The target is a Bacillales enzyme resembling RimI, the acetylase of ribosomal protein S18: MSTIETRLSLGVDAQQLVDIDNSGIWNDSNAPVELAGKTAEEYALQNPPGTQIVATKDGFVCGYVGFRAPTPLPSNQHVTQLDIGVHPDYQGFGVGRKLIEAAKAYAAEQGKHKLSLRVMATNTKAIAFYQSCGFIEQGRLIDEFYVGGRYVDDIMMYVLL

The starting design is a helical minibinder of 71 residues: ESLLAFAAASYKKQLGSLEKKSKKSPEAQKAFAEFKKALAELEEMIKNGADDDSLLAQMHRLVELKAEILQ

Computed backbone of the complex, before any changes:
């Protein structure tokens, strides 16, 4: 059985991480902005080693979860916000679930109280996935984006650790 | 499995709100009727130990039906 493993990101991962963003996973239903087109150097500057968890399968980086503070306020530092990408050739192998499990464990280890994320209402597949991982909708920004010729709500979801 | 039961319970708590919102149109009422059926099916699938891919697909159907109810 091929095993999905997770670890903190390394500088050498940058090209494979960029390749995920360039793989065609992002479109008008799931991203409000262009995420493709970075060089590995640009990616690594924006996502320093150790600031993401990567998933590997058969030695290949096939997915990532990133963390960011939702705001710079000291009173908000108990929350971390996630973003996730999974390479299309590795979807259906439980990569996203392994990444969420690792993110929950890592955030708890870092003393975080809450994980949050934002997801476009049109990304119904991701919403169902996050619900299956225990996330709950906490808010909804009505018509937050104009993309693909339509207004799209942005959904805020969370889980307490 | 336990997380899916939690998600199903969350949807059950939303039924009253979704029913009220569905009164906007015949199309939303149809979607709400389908949503109720899909939720009952999810609960049965969880009880019967359906495989993870089937459960996720049913969850996805519920998300789509909720979107139809809300516009």
């Amino acid at each position: 059985m091929s095993t999905i493993e997770t670890r903190l990101s390394l500088g050498v991962d940058a090209q494979q991480l960029v390749d995920i963003d360039n793989s065609g996973i992002w479109n008008d239903s799931n991203a409000p902005v262009e995420l493709a087109g970075k060089t590995a150097e640009e990616y690594a500057l924006q996502n320093p080693p150790g600031t993401q968890i990567v998933a590997t399968k058969d030695g290949f980086v096939c997915g990532y979860v990133g963390f960011r503070a939702p705001t710079p306020l000291p009173s908000n530092q108990h929350v971390t916000q996630l973003d996730i990408g999974v390479h299309p050739d590795y979807q259906g192998f439980g990569v996203g679930r392994k990444l969420i499990e690792a993110a929950k464990a890592y955030a708890a280890e870092q003393g975080k109280h809450k994980l949050s994320l934002r997801v476009m209402a049109t990304n119904t597949k991701a919403i169902a996935f996050y619900q299956s991982c225990g996330f709950i909708e906490q808010g909804r920004l009505i018509d937050e984006f104009y993309v693909g010729g339509r207004y799209v709500d942005d959904i805020m979801m969370y889980v307490l650790l | 499995e336990s997380l899916l039961a939690f998600a199903a319970a969350s949807y059950k708590k939303q039924l009253g709100s979704l029913e009220k919102k569905s009164k906007k149109s015949p199309e939303a009422q149809k979607a709400f009727a389908e949503f109720k059926k899909a939720l009952a099916e999810l609960e049965e699938m969880i009880k019967n130990g359906a495989d993870d891919d089937s459960l996720l697909a049913q969850m996805h159907r519920l998300v789509e039906l909720k979107a139809e109810i809300l516009q």

The site centres on a target helix that includes T124 through C133, along with the strand that follows it. The binder's third helix lies against target T124, K125, I127, A128 and Q131 and forms a salt bridge with E137. Its first helix meets target Q131, S132, C133 and I136. All structures here are computed, and every outcome is a prediction from a modeled interface rather than a measurement. Each trial makes one substitution in the incumbent, the highest-ranked design so far.

What happens with H to S at position 60? Binder H60, on the third helix, rests against target T124 and K125, hydrogen bonding to T124 and to the backbone of K125. The variant ranks lower than the starting design. It has no reliable modeled placement, but serine is probably too short to reach the same partners.

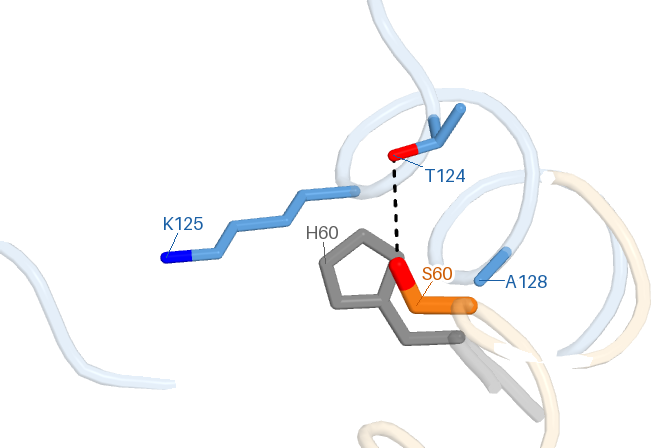
H to S at position 60, with the old side chain in gray, the new one in orange, and target T124, K125 and A128 in blue. Throughout, dashed lines are the polar contacts of just the one model drawn; a bond that most other predictions lack is treated as absent in the text.

How does a longer side chain fare, with H to R at position 60? The same contacts with target T124 and K125 are at stake. This substitution is also expected to reduce affinity. The arrangement of the complex is uncertain, though the serine and arginine results together suggest that histidine's compact ring matters more than simply being able to donate hydrogen bonds.

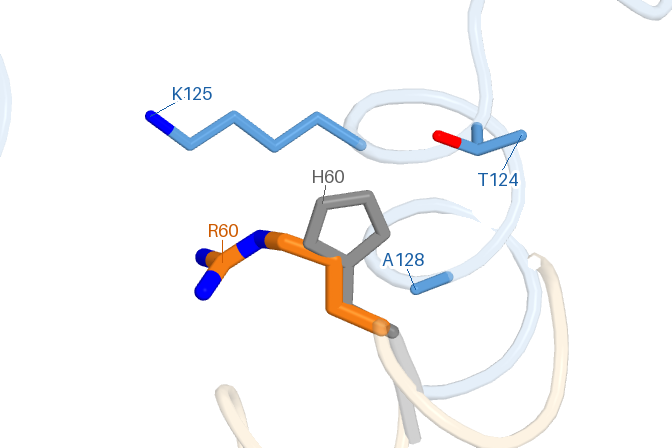
H to R at position 60, overlaid on the earlier pose beside target T124, K125 and A128.

What does M to L at position 59 do? Binder M59, also on the third helix, leans on target Q131. The leucine variant ranks far lower and cannot be placed on the target with confidence. Both residues are hydrophobic, so shape is the likely issue: an unbranched methionine can bend into spaces that a forked leucine cannot.

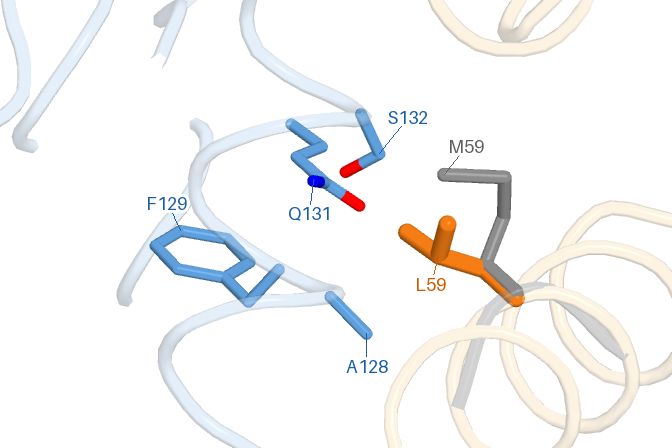
M to L at position 59, overlaid on the earlier pose with target A128, F129, Q131 and S132.

How about L to K at position 56? Binder L56 sits earlier on the same helix and covers target A128. Lysine is predicted to impair binding severely. No dependable structure emerges, but alanine's methyl group offers nothing to offset the cost of taking a charge out of water, which may explain the drop.

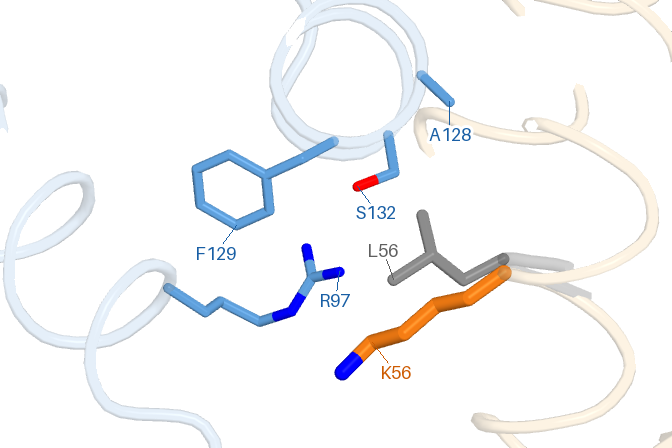
L to K at position 56, set on the earlier pose near target R97, A128, F129 and S132.

What follows from V to K at position 63? Binder V63 nestles among target T124, I127 and A128 in the middle of the interface. A large loss of affinity is expected. The variant's contacts are unresolved, but a long, charged side chain plausibly fits poorly in a spot that holds a small, nonpolar one.

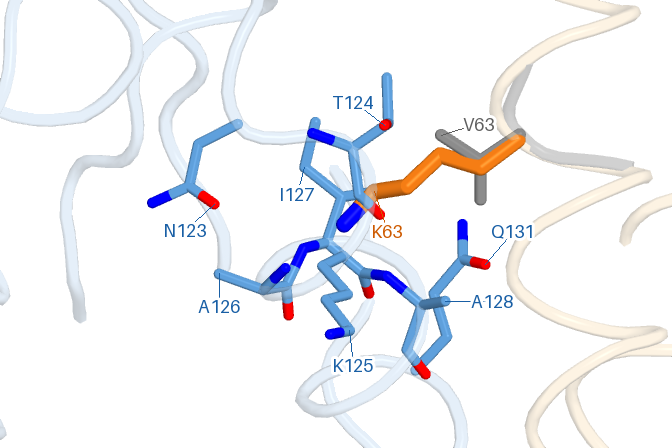
V to K at position 63, set on the earlier pose among target residues including T124, I127 and A128.

What is the effect of L to Y at position 70? Near the end of the third helix, binder L70 only grazes target R140. Tyrosine ranks lower. With no trustworthy placement for the variant and so little contact to begin with, the cause is unclear.

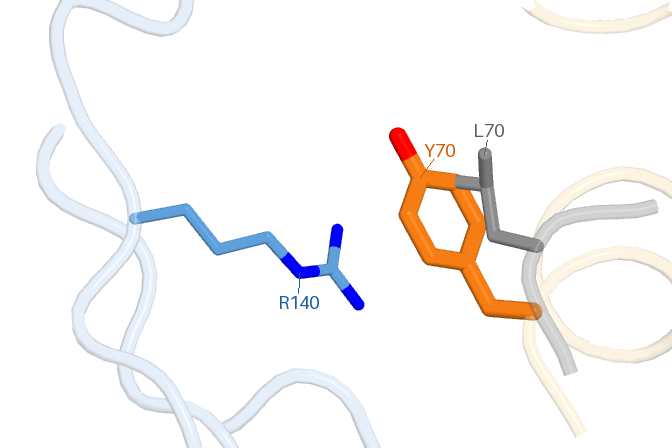
L to Y at position 70, shown with target R140.

And M to G at position 59? This removes the binder side chain that lies against target Q131. The substitution is predicted to impair binding greatly, and it leaves the binder's position in doubt. Glycine tends to loosen helices, but helix-friendly leucine also does badly here, so losing methionine's particular fit is the likelier shared cause.

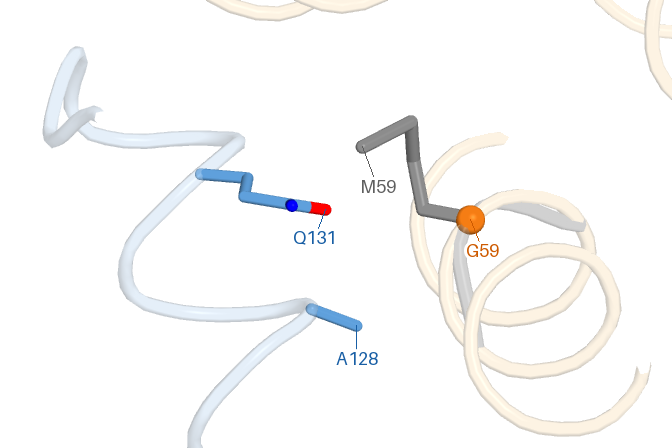
M to G at position 59, overlaid on the earlier pose next to target A128 and Q131.

What comes of A to E at position 67? Binder A67, on the third helix, has no consistent contact with the target. The variant ranks far higher and replaces the starting design as the incumbent. The glutamate touches target A121 and forms a salt bridge with target R140. It seems to supply both the reach and the negative charge needed to engage that arginine.

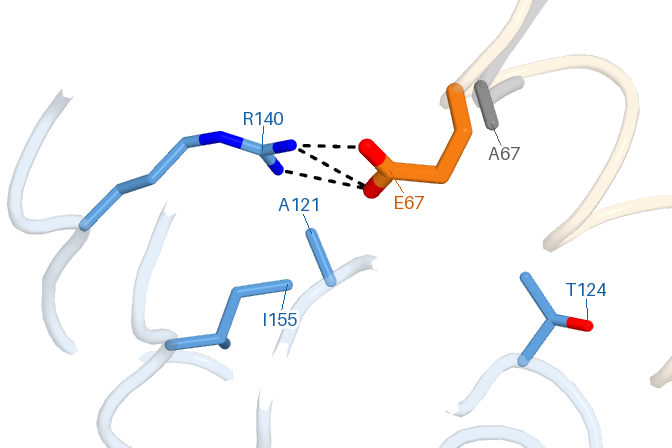
A to E at position 67, with target A121, T124, R140 and I155.

Does D to E at position 52 matter? Binder D52 lies early in the third helix, without a steady partner on the target. Predicted affinity is about the same, so the incumbent stays. The longer side chain makes a salt bridge with target R97, while binder L3 loses contact with target G134. These changes may cancel, or a bridge at the rim may simply be worth little.

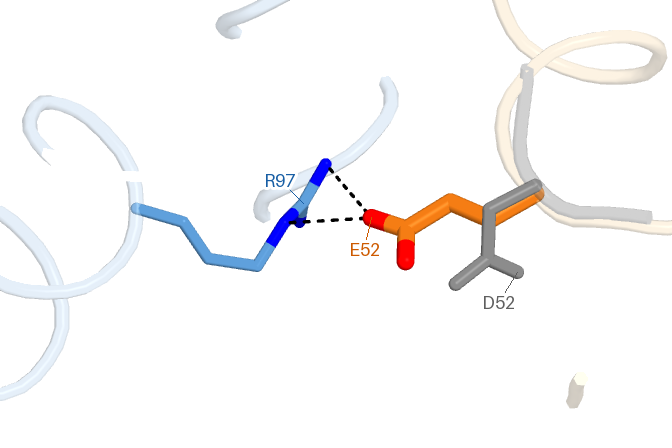
D to E at position 52, shown with target R97.

What happens with E to Q at position 67? The incumbent's E67 touches target A121 and pairs with target R140. Glutamine is expected to reduce affinity sharply, and its complex cannot be modeled with confidence. Because it is nearly the same size as glutamate but neutral, the comparison points to charge as a key ingredient.

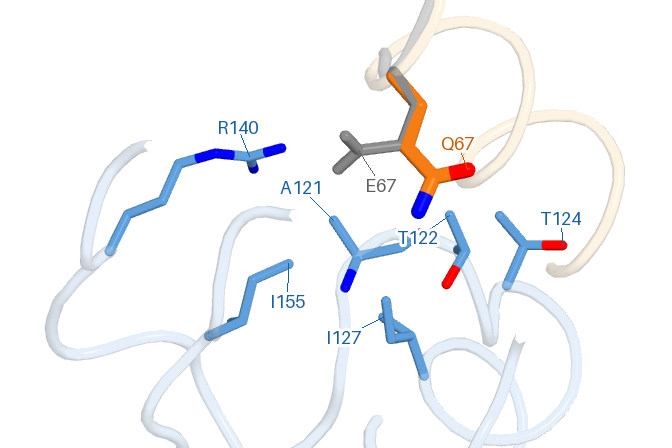
E to Q at position 67, overlaid on the earlier pose with target residues including A121 and R140.

How does a charge reversal, K to E at position 66, play out? Binder K66 forms a salt bridge with target E137 but also sits near the positive charge of target R140. The variant ranks far lower. Its geometry is uncertain, but it probably turns attraction to E137 into repulsion, outweighing any relief near R140.

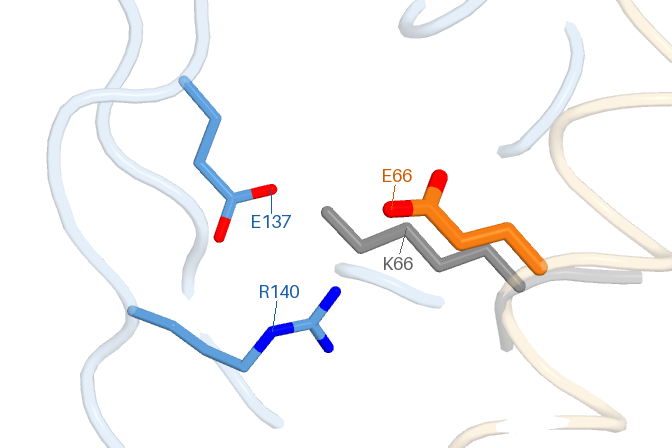
K to E at position 66, with target E137 and R140.

On the first helix, what does A to T at position 7 do? Binder A7 just brushes target Q131. Threonine is predicted to impair binding. It actually makes fuller contact with Q131, so the contacts alone do not explain the result. One possibility is that threonine, which branches close to the backbone, suits a helix less well than alanine.

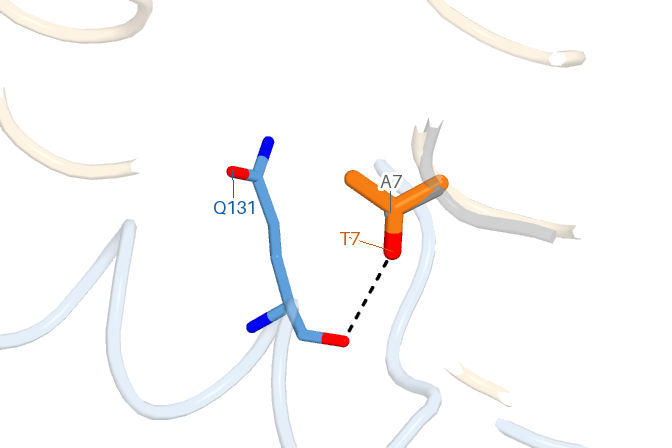
A to T at position 7, beside target Q131.

What about L to I at position 3? Binder L3 lies against target C133 and G134, where the target helix turns into a loop. The ranking hardly moves, and the incumbent keeps its leucine. Isoleucine touches target S132 and C133, apparently trading the G134 contact for one of similar value.

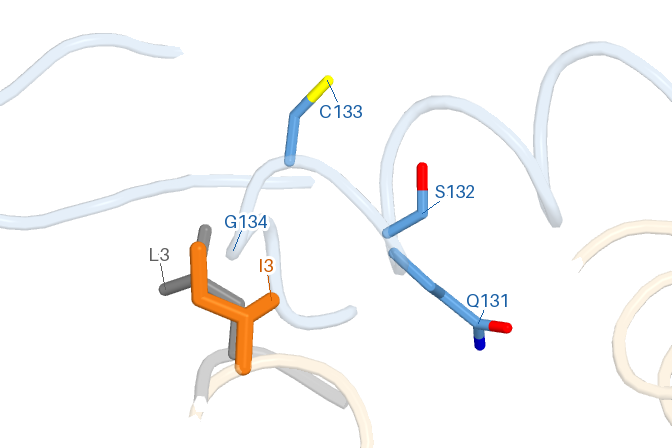
L to I at position 3, with target Q131, S132, C133 and G134.

How does F to K at position 6 compare? Binder F6, on the first helix, rests on target I136 in the strand. The substitution is expected to enhance affinity and joins E67 in the incumbent. Lysine has no persistent target contact in this model, so the gain has no obvious source at the interface. A flexible, charged residue may suit this edge position better than an aromatic ring.

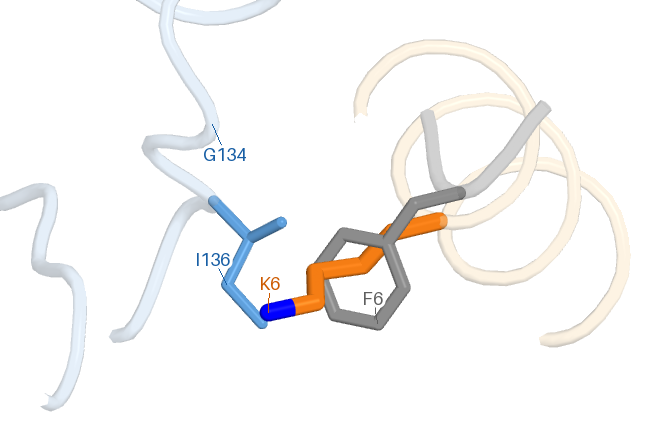
F to K at position 6, near target G134 and I136.

What results from L to P at position 3? The binder's leucine still contacts target C133 and G134. Proline ranks higher and is carried forward. It reaches target S132 while keeping both C133 and G134, which isoleucine does not manage. Proline is often tolerated in the first turn of a helix, and its compact ring may fit neatly against this corner of the target.

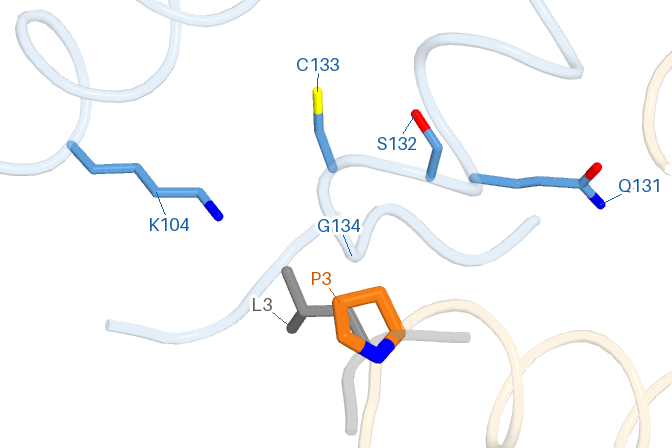
L to P at position 3, with target residues including S132, C133 and G134.

What does a shorter acid do, with E to D at position 67? In the incumbent, binder E67 holds its salt bridge to target R140. Aspartate is predicted to impair binding badly. It makes only glancing contact with target A121 and R140, and the bridge is gone. Taken with the alanine and glutamine variants, this suggests that the position needs charge and length together.

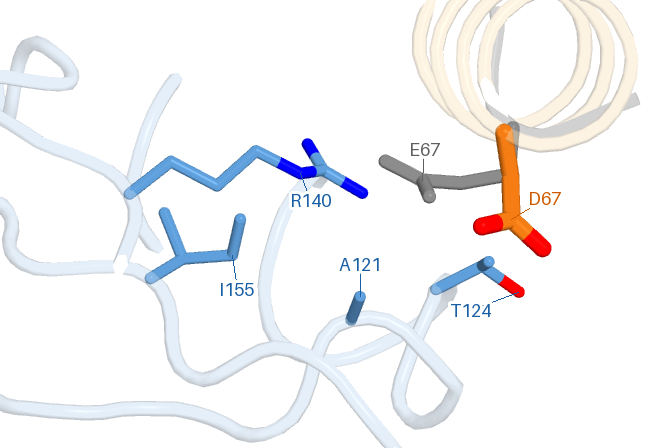
E to D at position 67, with target A121, T124, R140 and I155.

How does L to F at position 4 fare? Binder L4, on the first helix, sits against target S132. Phenylalanine is predicted to improve binding, and this variant becomes the incumbent. The ring still contacts S132, while binder M59 and H60 both gain contact with target A128 and binder P3 loses target G134. The bulkier residue may shift the binder a little, seating its third helix more closely.

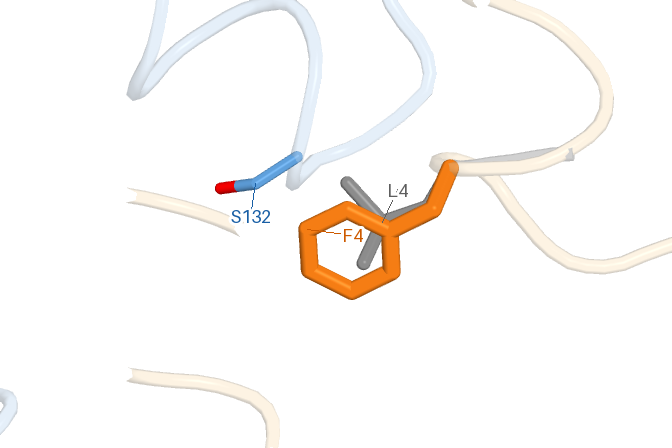
L to F at position 4, beside target S132.

What happens with L to M at position 56? Binder L56 still covers target A128. Expected affinity is essentially unchanged, so leucine stays. Methionine keeps A128 and adds target S132, and binder L70 now rests on target R140, without any clear benefit. Set beside the lysine result, this suggests that nonpolar character matters more here than exact shape.

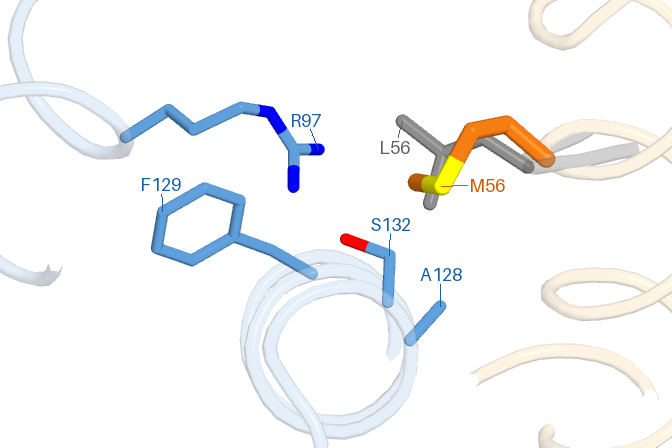
L to M at position 56, with target R97, A128, F129 and S132.

The best design in the series ranks far higher than the start and carries P3, F4, K6 and E67: ESPFAKAAASYKKQLGSLEKKSKKSPEAQKAFAEFKKALAELEEMIKNGADDDSLLAQMHRLVELKEEILQ

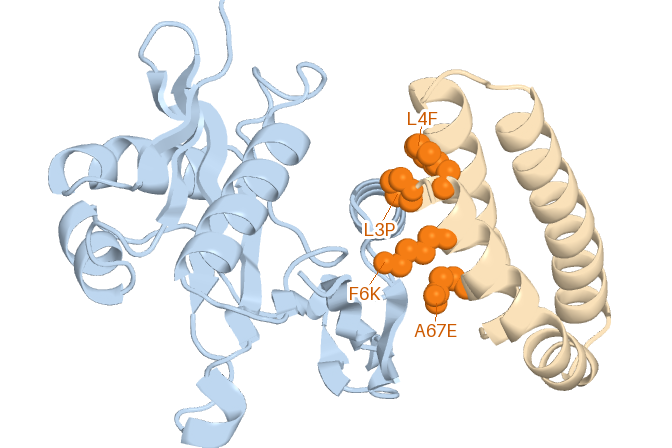
The whole final complex, with the target in pale blue, the binder in pale orange, and side chains that differ from the start as orange spheres.

The final complex is modeled with confidence, and the predictions favor a binder whose third helix lays nonpolar side chains over the target helix around A128. That means leucine or methionine at binder position 56, methionine at 59 against target A128, Q131 and S132, and a compact valine at 63 among target T124, I127 and A128. Beside them, histidine is favored at binder position 60, where it combines packing with hydrogen bonds to target T124 and the K125 backbone. Farther along, the preference is for complementary charges: lysine at binder position 66 for target E137, and glutamate at 67, long enough to pair with target R140.

On the first helix, the predictions favor proline at position 3 and phenylalanine at 4, both against target S132, and a small alanine at 7 against target Q131. Lysine is preferred to phenylalanine at position 6, and in the final model it lies along target I136 and hydrogen bonds to the backbone of target G134. Binder Y11 and E64 also contact target Q131 and T124, respectively, though no trial tests them.

The changes to avoid, by these predictions, are above all lysine in the nonpolar patch at binder position 56 or 63, leucine or glycine at 59, a reversed charge at 66, and a neutral or shortened side chain at 67. Serine or arginine at 60, threonine at 7 and tyrosine at 70 carry smaller but clear predicted costs.